User: What chemical problem does this site on the DUF1543 domain-containing protein from Dickeya pose for a nanobody?

The target is: MTTLFMYYVGGRAQGANIELHDIQFAAVEHPHDGFPFLKANWFGDKNRVHVDSYTPCHWADGYDITLSRQPFQGKEKLWFINMGGYLPHNPAEVHQFGLFVAADAELAKQRAKAVLLTDVFQQHKDDLRDVDDCLPLTLLDRWYIHLNANPAGQIPSPQWQGYHPL

The starting nanobody is: QLQLVESGGGLVQAGGSLRLSCTASGSYLSAGWFRQGPGKEREFVAYIFSGDGSTYYADSVKGRFTISRDNAKNTLYLQMNSLKSEDTAVYYCAADGYSGFQMQRVWGKGTRVTVSS

Here is the predicted structure of the unmutated complex.
């Protein structure tokens, strides 16, 4: 059964002093079926790229996630949101990402701000967090994302974590 | 770390009413009520989505139970009317959020509701 997979991808690029990472999505039956797409999409050195984890995204934010060849008729959309922020004396921006369900981007961003980077920033007077990326997930490789309310659904976790050269 | 504290459980006659409360120590996405009857699996009761405030109910409680939230008090309520013996259970508050990069559902300790005939 074709499933939405989230991949944490790492690799090298010319001129970069440190390893780079990205989050990529694919609609596949088996997680390894996404690997050629991840390699082809890697923006850096295609011989120096790997997968660190993959997660079957079957539920998020109170909704079951299924794939269909038919368009979704509901108002809800699935959003990938990456939030960034700055901590005192930390030279690197910190990030936290997640999946959210909302009818539009502004609602999705509000929901993400309520729960991403909150523990890290809750004691600071100045809130130095912002949504860096807000990506709708509606159609991947001719698969439409369908969302059905199911508060009793199981929270997904990585099916695998490790190091897999592509 | 997010903590949830339920209150308002007790003994009530069939046909009666009871209101449960759940106070949260921090922010969360959405929250709801689940219950576990004697010898049964925990089951969904009611849920409120924090974004648009829409509500979702199990068929067994539709029309009898109402979920609501007081944002100023960070408190979730379950108004239970027309109670039946089948509603006897430990009621748990649950709230959804994140811990690092992992989605997380946090549970309260539960509050017991007994409906007598």
């Amino acid at each position: 059964m074709t499933t939405l997979f989230m991949y944490y991808v790492g690799g090298r690029a010319q001129g970069a002093n440190i390893e780079l990472h990205d989050i990529q999505f694919a609609a596949v039956e088996h997680p390894h079926d996404g690997f050629p797409f991840l390699k082809a999409n890697w923006f850096g050195d295609k011989n120096r790229v790997h997968v660190d984890s993959y997660t079957p995204c079957h539920w998020a934010d109170g909704y079951d996630i299924t794939l269909s060849r038919q368009p979704f008729q509901g108002k809800e959309k699935l959003w990938f949101i990456n939030m960034g922020g700055y901590l005192p004396h930390n030279p690197a921006e910190v990030h936290q990402f997640g999946l959210f369900v909302a009818a539009d981007a502004e609602l999705a961003k509000q929901r993400a701000k309520a729960v991403l980077l909150t523990d890290v920033f809750q004691q600071h007077k100045d809130d130095l967090r912002d949504v860096d990326d807000c990506l709708p997930l509606t159609l991947l490789d001719r698969w439409y994302i369908h969302l059905n309310a199911n508060p009793a659904g199981q929270i997904p976790s990585p099916q695998w974590q490790g190091y897999h050269p592509l | 770390q997010l903590q949830l504290v339920e209150s308002g459980g007790g003994l009530v006659q069939a046909g009666g009413s009871l209101r449960l409360s759940c106070t949260a120590s921090g922010s969360y996405l959405s929250a709801g009520w689940f219950r576990q009857g004697p010898g049964k699996e925990r089951e969904f009761v009611a849920y409120i989505f924090s974004g648009d405030g829409s509500t979702y109910y199990a068929d067994s409680v539709k029309g009898r139970f109402t979920i609501s939230r007081d944002n100023a008090k960070n408190t979730l309520y379950l108004q239970m009317n027309s109670l039946k013996s089948e509603d006897t259970a430990v009621y748990y508050c649950a709230a959804d959020g994140y811990s690092g990069f992992q989605m997380q559902r946090v549970w309260g300790k539960g509050t017991r509701v007994t409906v007598s005939s």

Model: The site spans strands, a helix and loops, mixing nonpolar side chains with charges and exposed backbone. A binder has to cover the greasy parts while giving polar groups partners in place of water. All structures and binding outcomes here are computed predictions, not measurements. Numbering is sequential along each chain and follows no antibody scheme. Each step makes a replacement in the parent sequence, the best design so far.

User: Is S30I, in the binder's CDR1 loop, likely to be harmful to binding?

Model: Yes, likely harmful. Ser30 hydrogen-bonds to target Arg111, which an isoleucine side chain cannot do. Ile30 lies against target Trp59 and Pro151 instead, and binder Tyr98 loses several strand contacts. The new packing apparently fails to repay these losses, so serine stays.

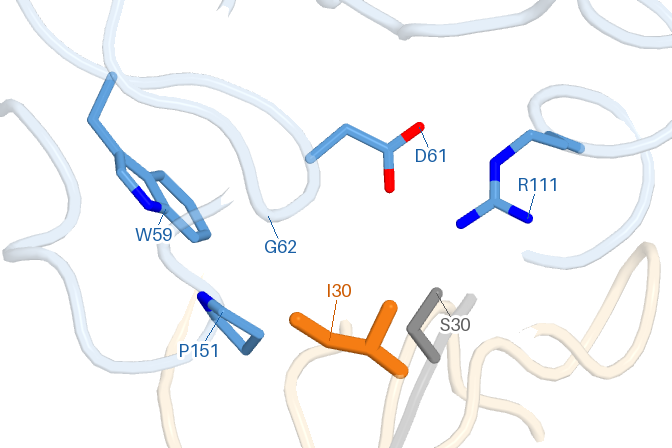
S30I, with the old side chain gray, the new one orange, and target residues including Trp59, Arg111 and Pro151 blue. Only one of the repeated predictions is pictured each time, with dashes for its possible hydrogen bonds; only those that persist from model to model count as bonds in the text.

User: Does the neighboring L29V variant hold on to the target more tightly?

Model: Seemingly not; its predicted grip loosens greatly. Leu29 touches target Phe100, Arg111 and Val115, whereas valine reaches only Val115, and binder Ser30 loses its hydrogen bond. Valine is probably too short for this spot between strand and helix.

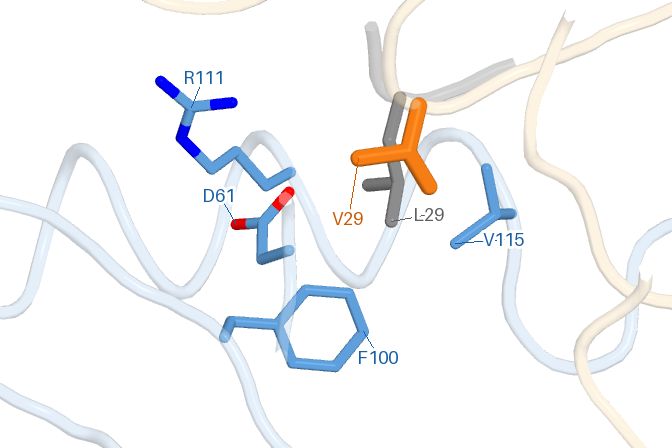
L29V beside target Phe100, Arg111 and Val115.

User: If we swap in Y98L, in CDR3, does the binder hold on any differently?

Model: Yes, it is predicted to lose much of its hold. Tyr98 rests on target Gly98, Phe100 and Leu116 and hydrogen-bonds to the backbone of Leu99. Leucine meets only target Gln96 and Leu116, and binder Gln102 loses its contacts too. Tyrosine's broad ring and polar tip seem to suit this strand.

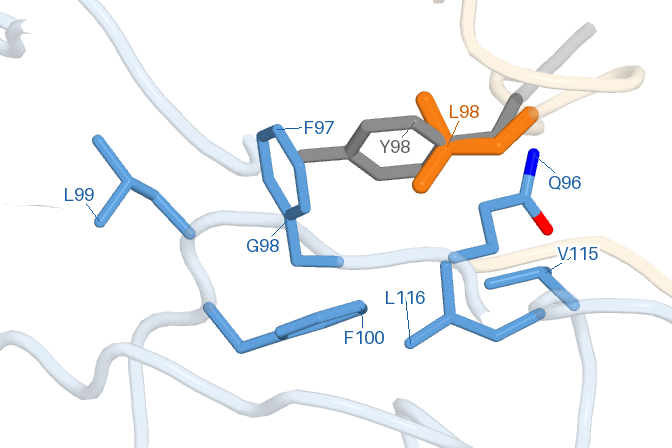
Y98L with target Gln96, Gly98, Leu99, Phe100 and Leu116.

User: Is F101N, also in CDR3, likely to harm binding?

Model: No, it is predicted to be beneficial. Phe101 lies across target His95, Gln96 and Phe97. Asparagine keeps only Phe97 but hydrogen-bonds to its backbone, which may suit an exposed strand better than a ring does. Elsewhere, binder Gly100 loses its bond to target Gln96, and binder Ser27 meets target Ala114. F101N joins the parent sequence.

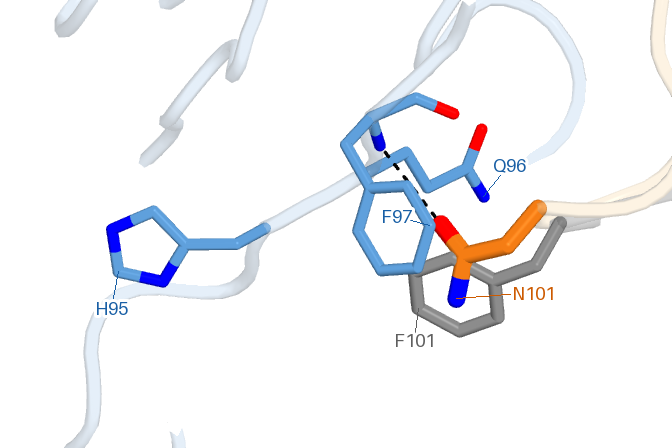
F101N against target His95, Gln96 and Phe97.

User: Does adding D96L, earlier in that loop, make it hold more tightly?

Model: Seemingly not; the modelled grip stays similar. Asp96 only grazes target Trp59, while leucine settles against Trp59 and Asp61. The added contact brings no evident benefit, and the parent sequence keeps aspartate.

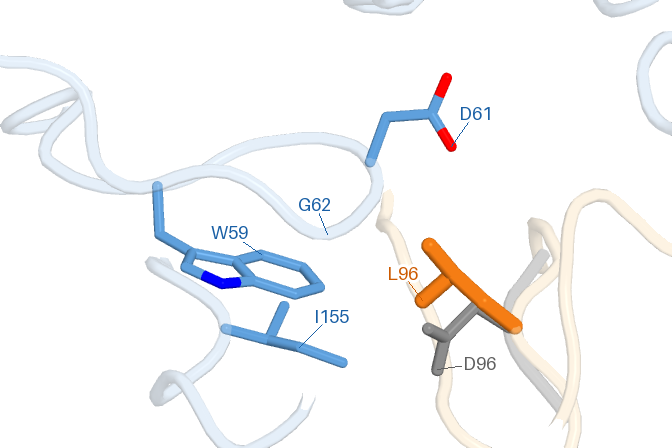
D96L near target Trp59 and Asp61.

User: If we swap in L29Y, does the hold change?

Model: Yes, the predicted hold is far weaker. Tyrosine still touches target Phe100 and Val115, but trades Arg111 for Asp61, and binder Ser27 leaves target Ala114. The larger ring may keep CDR1 from sitting properly against the helix.

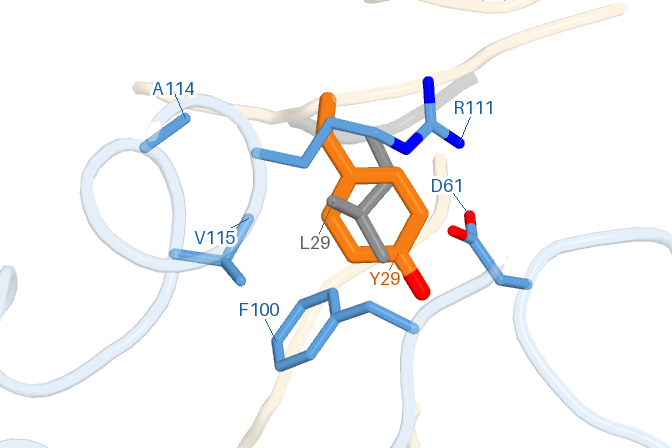
L29Y among target Asp61, Phe100, Arg111 and Val115.

User: Is Q102P, in CDR3, likely to be harmful?

Model: Yes, it is predicted to be very harmful. Gln102 hydrogen-bonds to the backbone of target Pro156 and touches Ser157; proline finds no lasting contact. Binder Ser50 and Asn101 also lose hydrogen bonds, though Ser27 and Gly100 gain them. Both the missing amide and proline's rigid backbone could contribute.

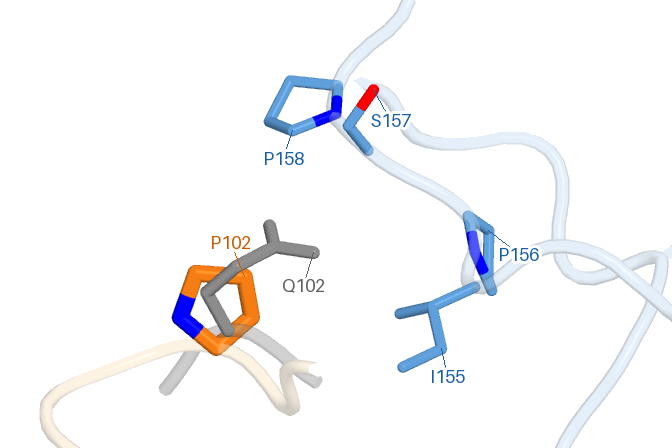
Q102P beside target Pro156 and Ser157.

User: Does the F49R variant, in CDR2, hold on more tightly?

Model: Seemingly yes, by the prediction. Phe49 sits against target Gly62, Tyr63 and Pro151. Arginine retains Tyr63, forms a salt bridge with target Asp61, and hydrogen-bonds to the backbones of Asp61 and Val101. These gains apparently outweigh having the target's positive Arg111 close by. That residue now bonds to the backbones of binder Leu29 and Ser50, in place of the Ser50 side chain. F49R is carried forward with F101N.

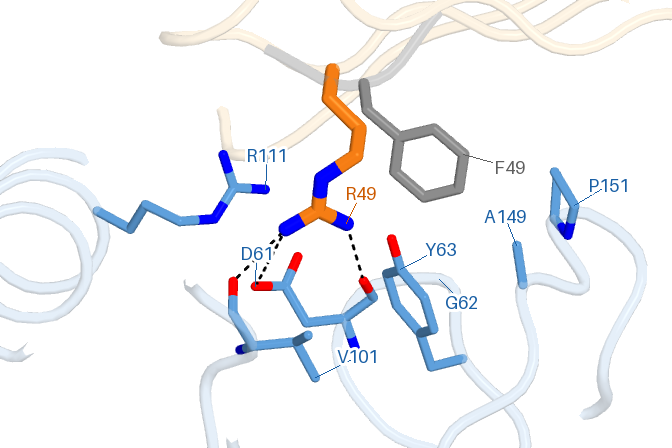
F49R with target Asp61, Tyr63, Val101 and Arg111.

User: If we swap in R105V, late in CDR3, does the binder hold on differently?

Model: Yes, its computed hold falls sharply. Arg105 hydrogen-bonds to the backbone of target Pro151, which valine's side chain cannot do. The variant cannot be placed reliably on the target, so its contacts are unknown and that lost bond is only a possible cause.

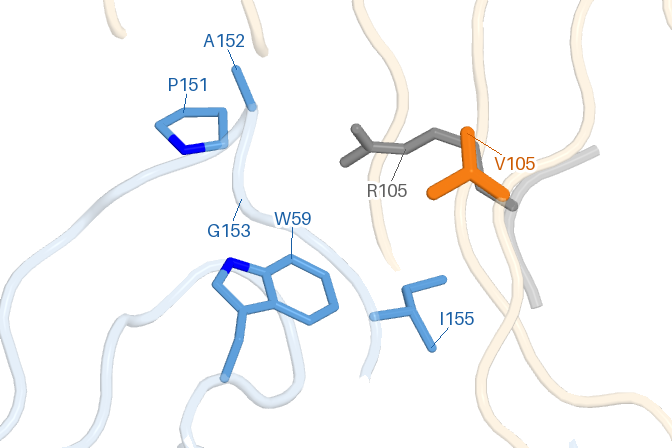
R105V near target Pro151, Ala152 and Gly153.

User: Is Y47L, just before CDR2, likely to be harmful?

Model: No, likely neutral. Tyr47 covers target Gly62 and Pro151, and leucine keeps only Pro151. Binder Ser30 loses its bond to target Arg111 while binder Arg105 gains one to the backbone of target Gly153, perhaps an even exchange. Tyrosine stays.

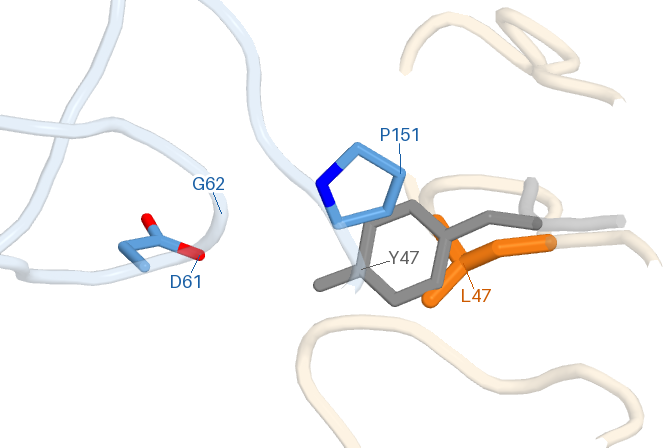
Y47L beside target Gly62 and Pro151.

User: Does the R49M variant grip more tightly?

Model: Seemingly not; its predicted grip loosens. Methionine touches target Gly62 and Tyr63 but makes neither arginine's salt bridge nor its backbone bonds. Binder Leu29 and Ser30 also lose their bonds to target Arg111. This suggests that a long side chain needs the charged, hydrogen-bonding tip to help here.

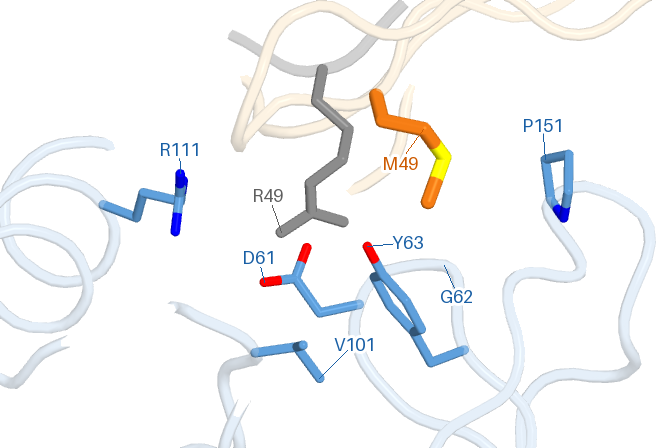
R49M with target Asp61, Gly62, Tyr63 and Val101.

User: If we swap in Y47H, is the hold any different?

Model: Not really; it is predicted to be much as before. Like leucine, histidine keeps target Pro151 and gives up Gly62, with the same exchange of bonds at binder Ser30 and Arg105. A polar ring seems as acceptable as a nonpolar chain.

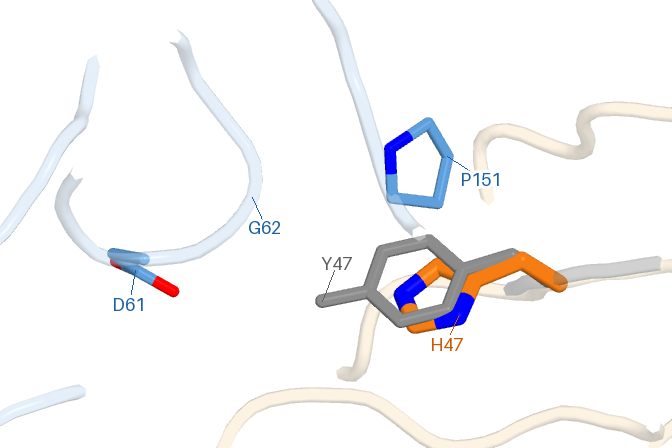
Y47H beside target Gly62 and Pro151.

User: Is Y28F, in CDR1, likely to hurt binding?

Model: No, it is expected to be neutral. Either ring merely brushes target Ala114 and Val115, so the hydroxyl appears to do little at the interface.

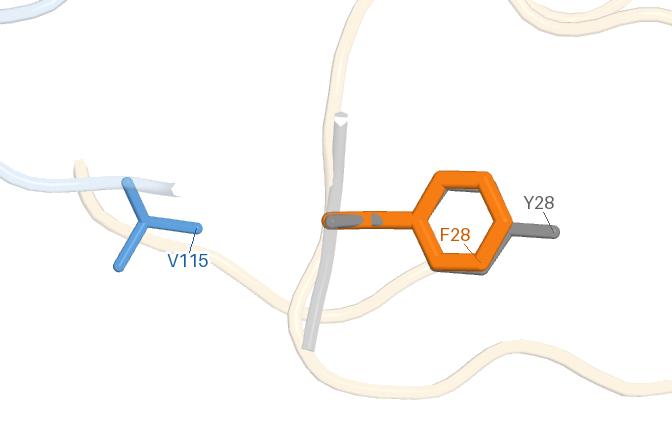
Y28F near target Val115.

User: Does the L29I variant hold on more tightly?

Model: Seemingly not; its computed grip stays similar. Isoleucine preserves leucine's contacts with target Phe100, Arg111 and Val115, including the hydrogen bond from its own backbone, though binder Ser27 slips off target Ala114. Taken with valine and tyrosine, this points to a preference for a leucine-sized side chain. Leucine remains.

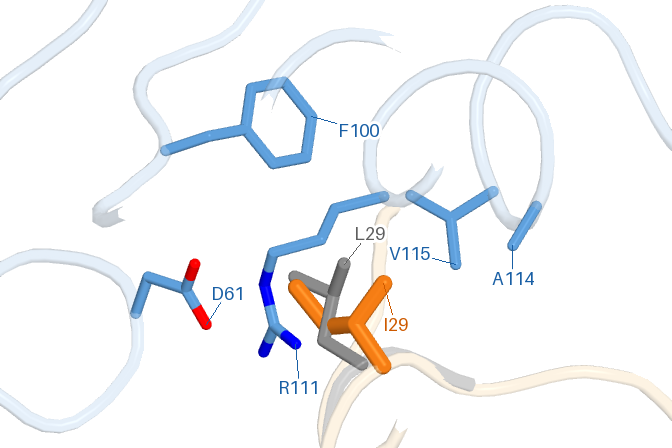
L29I among target Phe100, Arg111 and Val115.

User: If we swap in Y56W, just past CDR2, does the hold change?

Model: Not really; the prediction is about the same. Both rings lie on target Ala149 and Pro151. Tryptophan drops the hydrogen bond to target Tyr63, and binder Arg49 also loses touch with that residue, so the retained packing may be what counts.

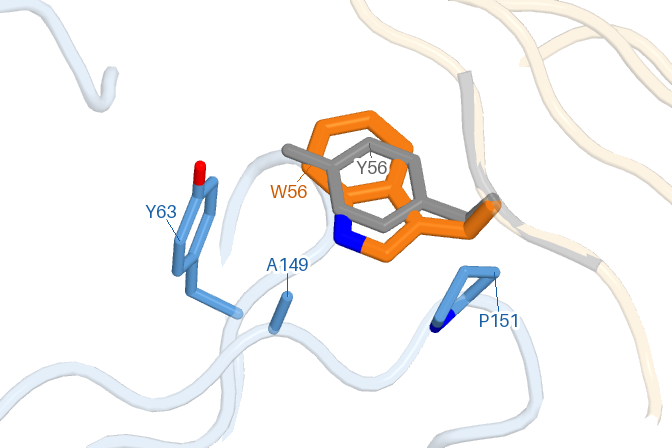
Y56W with target Tyr63, Ala149 and Pro151.

User: Is S27T, in CDR1, likely to be harmful?

Model: No, likely neutral. Threonine keeps serine's contact with target Ala114 and adds a hydrogen bond to its backbone. That bond may be worth little more than the one to water it would replace.

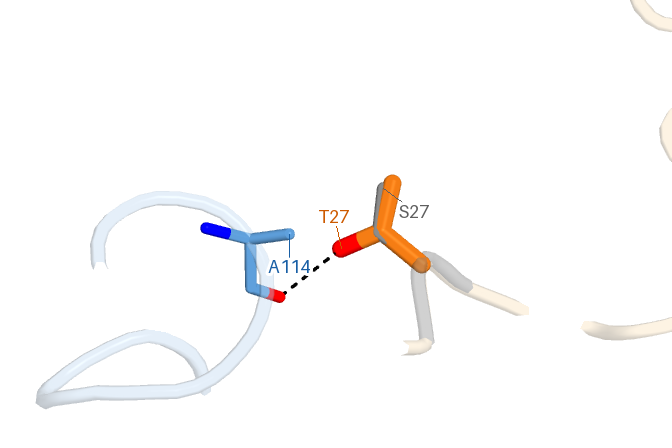
S27T beside target Ala114.

User: Does the Y47G variant hold on more tightly?

Model: Seemingly not; its modelled grip is similar. Glycine gives up tyrosine's contacts with target Gly62 and Pro151, and binder Ser30 and Tyr56 lose hydrogen bonds. New contacts from binder Leu29, Arg49 and Arg105, to target Asp61, Arg111 and Gly153 respectively, may compensate.

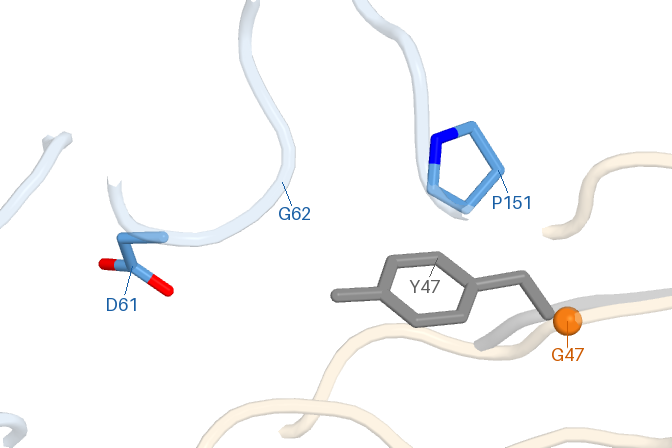
Y47G near target Asp61, Gly62 and Pro151.

User: If we swap in G100A, in CDR3, does the binder hold on differently?

Model: Not really; the predicted hold is about the same. Both residues only skim target Gln96, Phe97 and Leu116. The methyl group seems to fit without adding anything, and the parent sequence is unchanged.

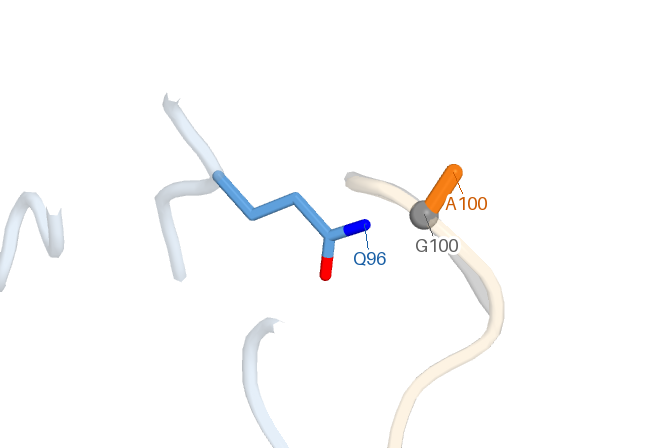
G100A beside target Gln96.

User: Which design comes out best overall?

Model: F49R/F101N, which is predicted to bind far better than the starting nanobody and has a confidently modelled interface. None of the neutral replacements is kept.

Its sequence is: QLQLVESGGGLVQAGGSLRLSCTASGSYLSAGWFRQGPGKEREFVAYIRSGDGSTYYADSVKGRFTISRDNAKNTLYLQMNSLKSEDTAVYYCAADGYSGNQMQRVWGKGTRVTVSS

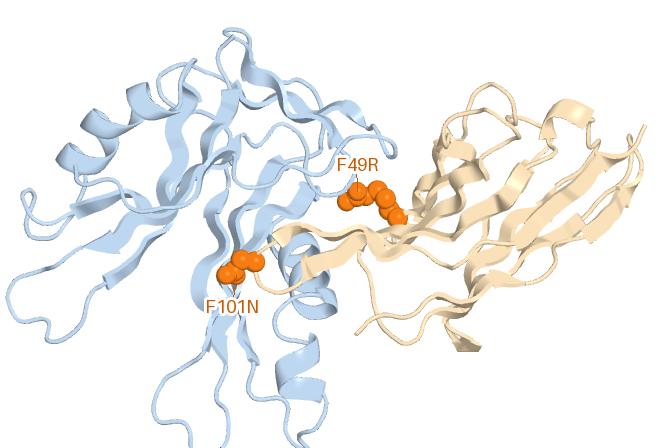
The whole final complex, with the target pale blue, the binder pale orange and the F49R/F101N side chains as orange spheres.

User: What does this target want from a binder?

Model: The predictions favor well-fitted nonpolar contacts combined with hydrogen bonds to the target's backbone. Binder position 29 does best with leucine or isoleucine against target Phe100 and Val115, and position 98 with tyrosine along the strand. Binder Met103 nestles among target Trp59, Leu99 and Ile155, though no replacement tests it.

On the polar side, they favor arginine at 49, facing target Asp61, and asparagine at 101, bonding to the backbone of target Phe97. They also favor keeping binder Gln102 and Arg105, which bond to the target's loop backbone, and serine over isoleucine at 30.

The things to avoid are shrinking position 29 to valine or enlarging it to tyrosine, proline at 102, and nonpolar substitutes for the hydrogen-bonding side chains at 49, 98 and 105. Binder positions 27, 28, 47, 56, 96 and 100 tolerate the replacements tried, and an extra contact there does not by itself strengthen predicted binding.